The surface this nanobody covers is a mix of helix, strand and loop, with hydrophobic side chains lying among charged ones, many of them arginines. It belongs to a response regulator transcription factor from a Chloroflexota bacterium, and the sequence here may be just one domain of that protein.

Target: MPQANYLLVSQNDALGQVLGHALNARWANLSTAQNSDEAFRYLERDQVEAIFVDARDVSECKPLRSRWRGPIVLLFNGDTKSAALRGYQIGADLALAIPCDSRELVARVRALTRRIALQPS

Starting nanobody (VHH): QVQLQESGGGLVQPGGSLRLSCSASGSSFVLLPAGWYRQALGKQRELVANIRRHGGGNYIDSVKGRFTISRDNAKNMVYLQMNSLKPEDTAVYFCNAEVALFGPPLTYEDYWGQGTQVTVSS

Predicted starting complex, target first:
């Protein structure tokens, strides 16, 4: 399977390290950006399967969505129901609680990027 | 709990058009990826089109250019505009969606509608 590339928008370096480690165990690479402007500079050079956004930076979903059409996944911890709801309103396709099982995380995100499969007969 | 309800099916002549609607109702939910599947008599259910909450539509080859999936997140509606219908499009069409449920805790579940019949008569 080709190795998947993901991008995290977060000002929290610890989140990037933890998520990067979890994804690397599933043969996926994670790059990080501090905000949407930095994310777009990255995207000029490389392609990604999805963008993760730290719930503390949920406002970054709107500029990301306005210029990038792929899946946006909001990552939250604790009781961040309001951030998840706002994320869904302004561009997030999915909100996931962290910490979570890395297999489940990758499976959920890959389902968002999956092309329509032809049904075998 | 959440309920998906399809409408808009019916009998149409070849070359005709139909618009299917899927209405999601319930409490404390967000409608996430959604799609339309179809099942012709004696065949397995197949995906026709899907759409992310904030993305464009994806289609199987046999319907590209003829079918358009769209959604209205404010109304919790998903639509399938079917143009240039052919007899091979005859099937029961099902709405499917993943739903975020905001009860304690936040969970994600798949829901299916009951189906709506589309018949393209020769």
């Amino acid at each position: 399977m080709p190795q998947a590339n993901y991008l995290l928008v977060s000002q929290n370096d610890a989140l990037g390290q933890v998520l990067g480690h979890a994804l690397n165990a599933r043969w996926a690479n994670l790059s990080t950006a501090q905000n949407s402007d930095e994310a777009f500079r990255y995207l000029e050079r490389d392609q990604v399967e999805a963008i993760f956004v730290d719930a503390r930076d949920v406002s970054e979903c709107k500029p990301l969505r306005s210029r990038w059409r792929g899946p946006i996944v909001l990552l939250f911890n604790g009781d961040t129901k309001s951030a998840a709801l706002r994320g869904y309103q302004i561009g997030a396709d999915l909100a996931l609680a962290i910490p979570c099982d890395s297999r489940e995380l990758v499976a959920r995100v890959r389902a968002l990027t999956r092309r329509i499969a032809l049904q075998p007969s | 709990q959440v309920q998906l309800q399809e409408s808009g099916g019916g009998l149409v002549q070849p070359g005709g058009s139909l618009r299917l609607s899927c209405s999601a109702s319930g409490s404390s939910f967000v409608l996430l990826p959604a799609g339309w599947y179809r099942q012709a008599l004696g065949k397995q259910r197949e995906l026709v089109a899907n759409i992310r909450r904030h993305g464009g539509g994806n289609y199987i080859d046999s319907v590209k250019g003829r079918f358009t999936i769209s959604r209205d997140n404010a109304k919790n509606m998903v639509y399938l505009q079917m143009n240039s219908l052919k007899p091979e499009d005859t099937a029961v069409y099902f709405c499917n969606a993943e739903v975020a449920l905001f009860g304690p805790p936040l969970t994600y579940e798949d829901y299916w509608g009951q189906g709506t019949q589309v018949t393209v008569s020769s």

All structures and binding effects below are computed, and none has been measured. Numbering runs sequentially along each chain and follows no antibody scheme. Each design is made from the best one so far, the baseline. At first that is the starting nanobody, which cannot be placed on the target with confidence.

R52K, in CDR2, ranks worse than the start and is dropped. Lysine keeps the positive charge but lacks arginine's flat guanidinium group and its spread of hydrogen bond donors. Neither version has a reliable pose, so contacts cannot explain the difference.

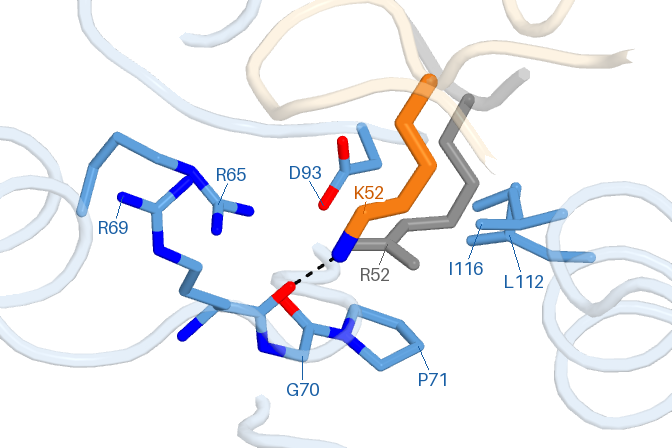
R52K is shown with the old side chain in gray, the new one in orange and target residues, including Arg65, Pro71 and Asp93, in blue. Each close-up shows one of several predicted models, with close polar atoms joined by dashes; the text follows the consensus of the predictions, so the two can differ.

R53S + T107S, in CDR2 and CDR3, is computed to be unfavorable and is not kept. One swap removes a long cationic side chain and the other a methyl group. The binding mode is still undefined, and the effects of the two cannot be separated.

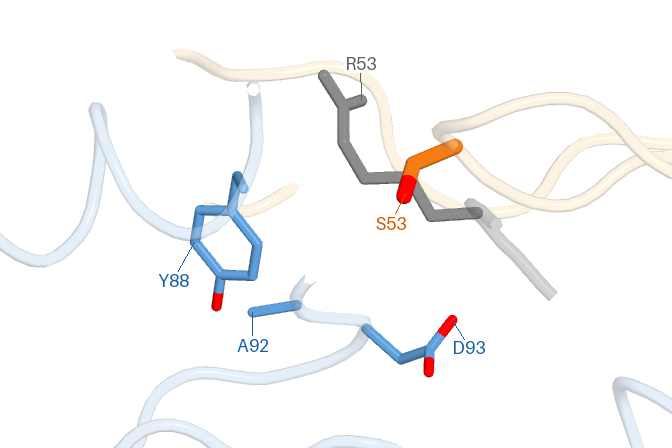
R53S is shown with target Tyr88, Ala92 and Asp93.

Y108R, in CDR3, gives a predicted gain and becomes the baseline. The nanobody now has a well-defined pose, in which its Arg108 rests against target Leu94 and hydrogen bonds to the backbone of target Ala95. Arginine may suit this strand because it combines a greasy stem with a donor-rich tip. The gain comes despite a like charge nearby, which happens to be the target's own Arg108.

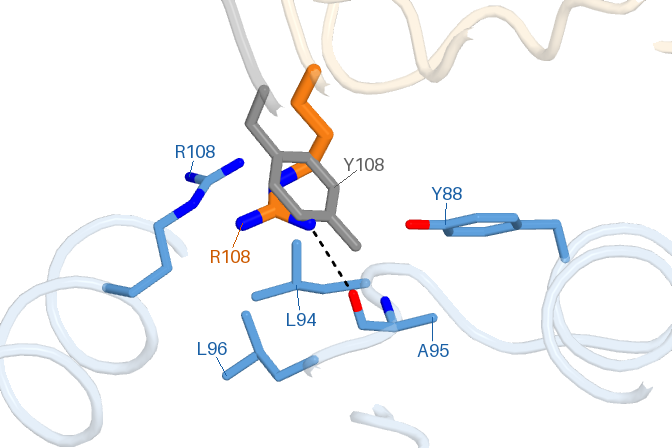
Binder swap Y108R appears with target residues including Leu94, Ala95 and Arg108.

H54Y, in CDR2, is predicted to improve binding and is carried forward. The histidine lies against target Arg65, Gly91 and Ala92, hydrogen bonds to the backbone of target Tyr88, and uses its own backbone to bond with target Asp93. Tyrosine keeps all of this, adds packing against Tyr88 and Asp93, and reaches the backbone of target Gln89 with a hydrogen bond. The longer, hydroxyl-tipped ring probably fills this site more completely.

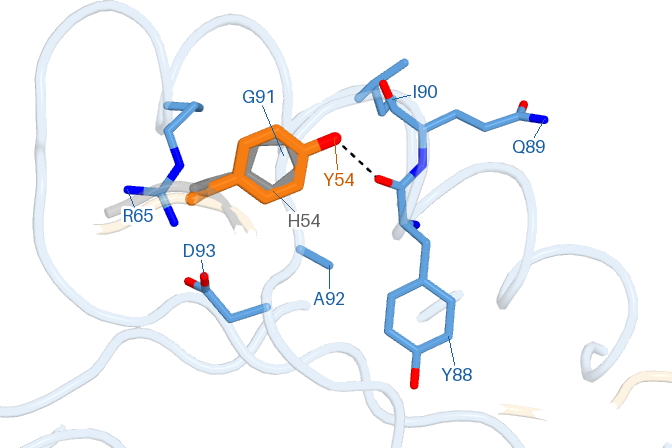
H54Y is drawn with target Arg65 and the stretch from Tyr88 to Asp93.

L106Y, in CDR3, brings a predicted loss, so the baseline stands. Leucine sits against target Phe76, while the tyrosine gives up that contact and only grazes target Lys81. In this version of the loop, the bigger ring apparently fails to settle where the leucine does.

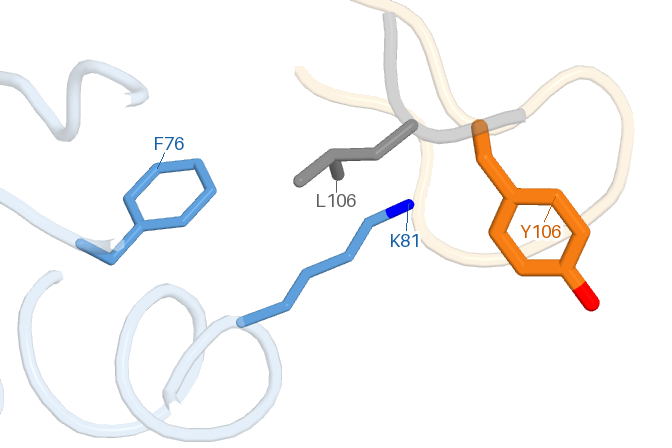
L106Y is shown with target Phe76 and Lys81.

Y54N ranks far worse and is discarded. The tyrosine's network around target Arg65 and Tyr88 through Asp93 gives way to a complex with no dependable pose. Asparagine can hydrogen bond, but it is short and has no ring, which suggests that this CDR2 position needs reach and packing surface as well as polarity.

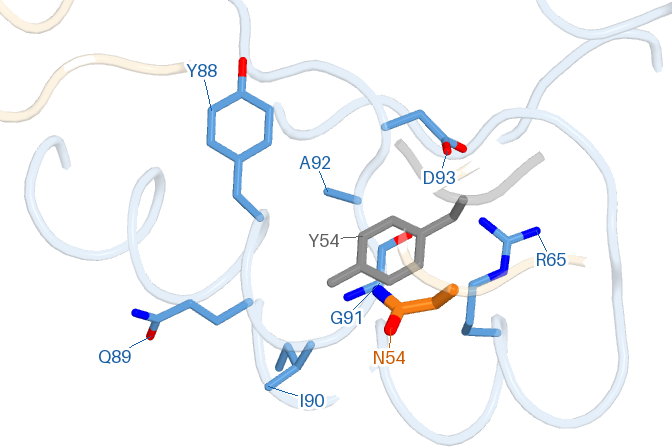
Y54N appears with target Arg65 and residues Tyr88 through Asp93.

N50L + G55P, both in CDR2, is expected to reduce affinity sharply and is rejected. In the baseline, binder Asn50 leans on target Ile116 and binder Gly55 brushes target Asp93, whereas the variant cannot be docked convincingly. Proline might distort the backbone beside binder Tyr54, or leucine might fit poorly in place of a polar amide. Either or both could be responsible.

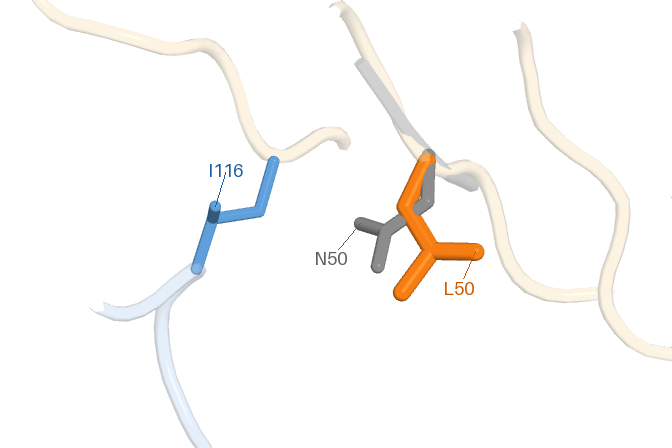
N50L is shown with target Ile116, with the variant superimposed on the baseline's pose.

P105R + L106Y, at adjacent CDR3 positions, is computed to be favorable, and both swaps enter the baseline. Binder Pro105 has no lasting target contact, and its arginine replacement only skims target Lys81. The larger change is at position 106, where tyrosine keeps leucine's contact with target Phe76, packs against and hydrogen bonds to target Tyr88, and bonds to the backbone of target Ala95. Elsewhere, the backbone of binder Gly103 gains a hydrogen bond to Lys81, while binder Arg108 loses its bond to Ala95.

L106Y alone is a predicted loss on this same baseline, so context matters. Removing proline's constraint plausibly lets the loop seat the ring. P105R is not tested alone, however, so the gain cannot be divided between the two.

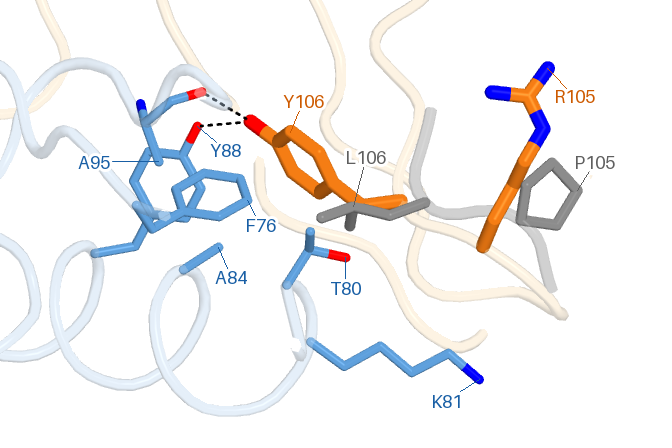
P105R + L106Y is drawn with target residues including Phe76, Lys81, Tyr88 and Ala95.

R52V + N58G produces a large predicted loss and is set aside. Although it lies near the like charge of target Arg65, binder Arg52 forms a salt bridge with target Asp93, hydrogen bonds to the backbone of target Arg69, and packs along target Gly70, Pro71, Asp93 and Leu112. Valine meets only target Ile116. Also in CDR2, Asn58 has no stable contact, and glycine there makes only glancing ones with target Arg115, Leu118 and Gln119.

The pose moves too, bringing binder Pro33 and Asn50 against target Arg115 and taking binder Leu47 off Ile116. Losing the arginine's network is a likely cause of the drop, though the added glycine may contribute.

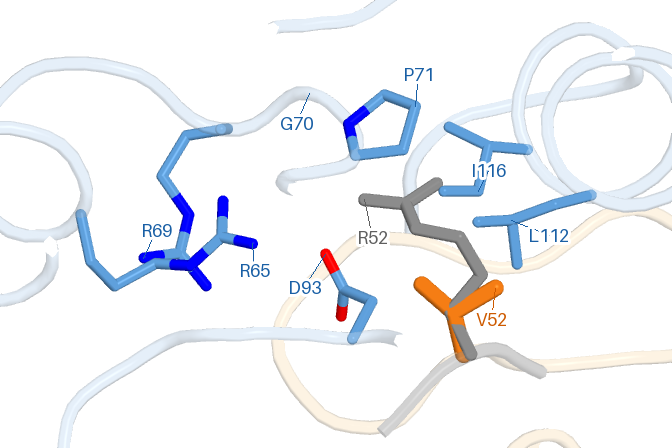
R52V is shown with target residues including Arg69, Pro71, Asp93, Leu112 and Ile116.

Y54H, which restores the original CDR2 residue, is predicted to impair binding, and tyrosine stays. Histidine holds on to most of the contacts but loses the packing against target Tyr88 and the hydrogen bond to the backbone of target Gln89. The preference for tyrosine thus survives the changes in CDR3. Histidine's smaller ring seems to do part of the job, which would explain why it costs less than asparagine.

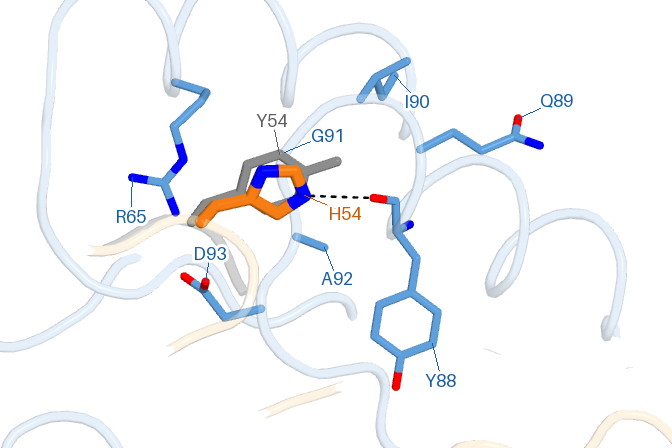
Y54H appears with target residues including Arg65, Tyr88, Gln89 and Asp93.

P33S, in CDR1, ranks better and joins the baseline. Proline makes faint contact with target Asp93 and Leu112, and serine with Leu112 alone, so the contacts do not explain the gain. A less constrained backbone might help the loop settle, but that is a guess.

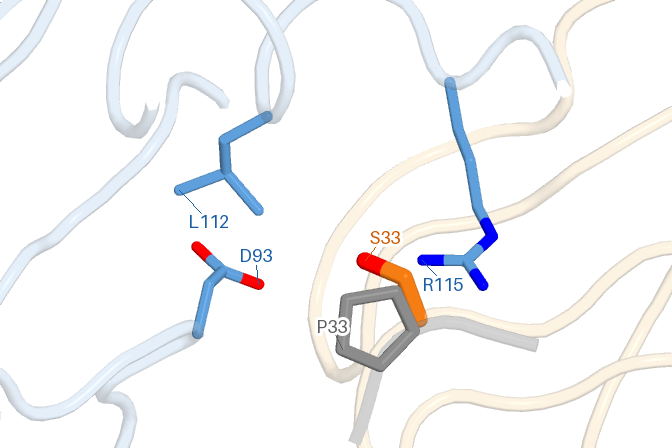
P33S is drawn with target Asp93, Leu112 and Arg115.

Y106N is computed to be strongly unfavorable and is not adopted. In the baseline this CDR3 tyrosine nestles against target Phe76, Tyr88 and Ala95, with hydrogen bonds to Tyr88 and the Ala95 backbone. Asparagine manages only a light touch on target Lys81. The damage spreads along the loop: binder Phe102 comes off target Lys81 and Ala84, and binder Gly103 loses its backbone bond to Lys81. Once seated, the ring appears to hold its neighbors in place.

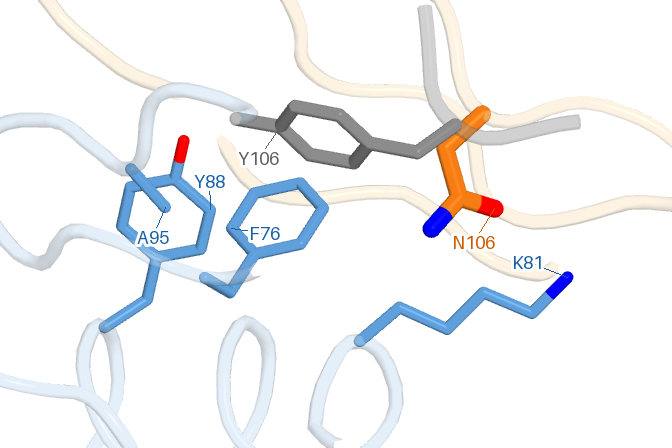
Y106N is shown with target Phe76, Lys81, Tyr88 and Ala95.

R53Y + N96E, in CDR2 and CDR3, ranks far worse, leaving the baseline unchanged. Binder Arg53 lies against target Tyr88 and hydrogen bonds to its backbone, while binder Asn96 has no persistent target contact. With both replaced, no trustworthy pose remains. Tyrosine may be unable to reproduce arginine's geometry, or the new negative charge may disturb the base of CDR3, and this design cannot tell the two apart.

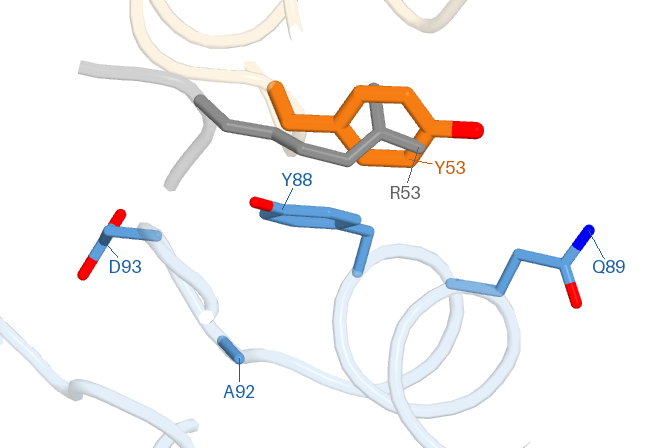
R53Y appears with target Tyr88, Gln89, Ala92 and Asp93.

S28N, in CDR1, is predicted to be about neutral, and serine is retained. Neither residue engages the target steadily, so it is unsurprising that exchanging one small polar side chain for another changes little.

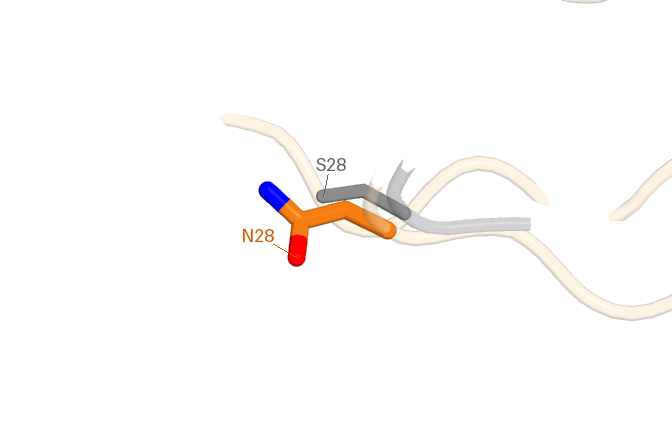
S28N is shown with no target residue close enough to draw.

P104K, in CDR3, leaves predicted binding essentially unchanged and is not taken up. The proline's backbone hydrogen bonds to target Lys81, whereas lysine makes only marginal contact with that residue. This bond seems either to contribute little or to be compensated in some way.

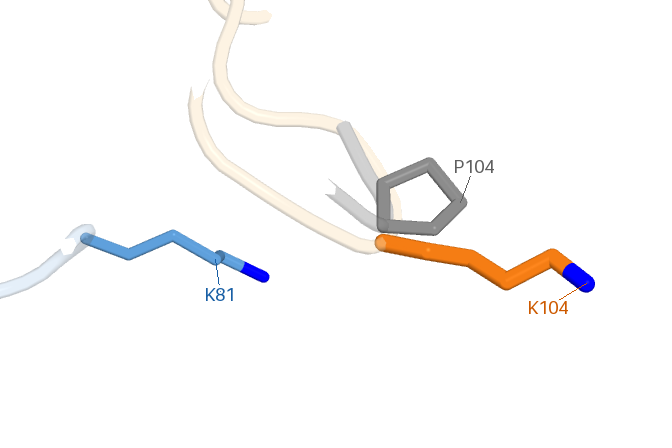
P104K is drawn with target Lys81.

The best design overall carries P33S + H54Y + P105R + L106Y + Y108R. It ranks far better than the start, and its interface is predicted with confidence.

Final nanobody: QVQLQESGGGLVQPGGSLRLSCSASGSSFVLLSAGWYRQALGKQRELVANIRRYGGGNYIDSVKGRFTISRDNAKNMVYLQMNSLKPEDTAVYFCNAEVALFGPRYTREDYWGQGTQVTVSS

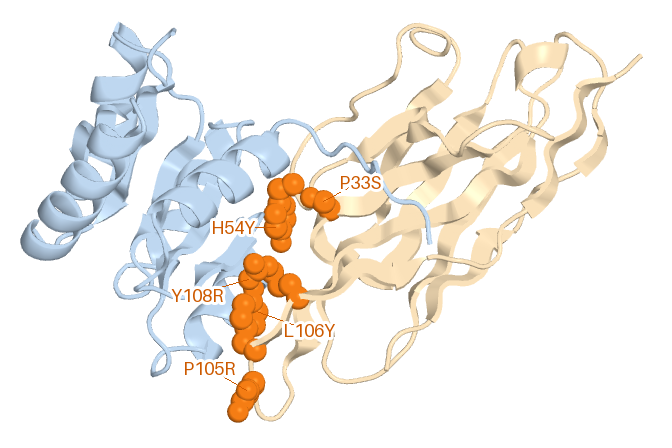
The whole final complex is shown with the target in pale blue, the binder in pale orange and the side chains that differ from the start as orange spheres.

For this target, the predictions favor a binder that surrounds target Tyr88. All three CDRs take part, through binder Val30, Leu32, Arg53, Tyr54, Ala100, Phe102 and Tyr106, with Phe102 also covering target Lys81, Ala84 and Leu85. Binder positions 54 and 106 do best with tyrosine, whose ring can pack while its hydroxyl reaches target backbone. At 106, that preference is seen only with arginine in place of proline at 105.

Around this center, the favored design uses long charged side chains. Binder Arg52 pairs with target Asp93, binder Glu98 pairs with target Arg108, and binder Arg108 lies on target Leu94. Binder Asn50 and framework Tyr37 meet the target's tail at Arg115 and Ala117, respectively. Serine is preferred over proline at binder position 33, while positions 28 and 104 tolerate the swaps tried.

The predictions argue against shrinking either key tyrosine to a small polar residue. They also argue for leaving the rest of the CDR2 contact surface alone, since every design that alters binder Asn50, Arg52, Arg53 or Gly55 ranks worse, although most of that evidence comes from paired swaps.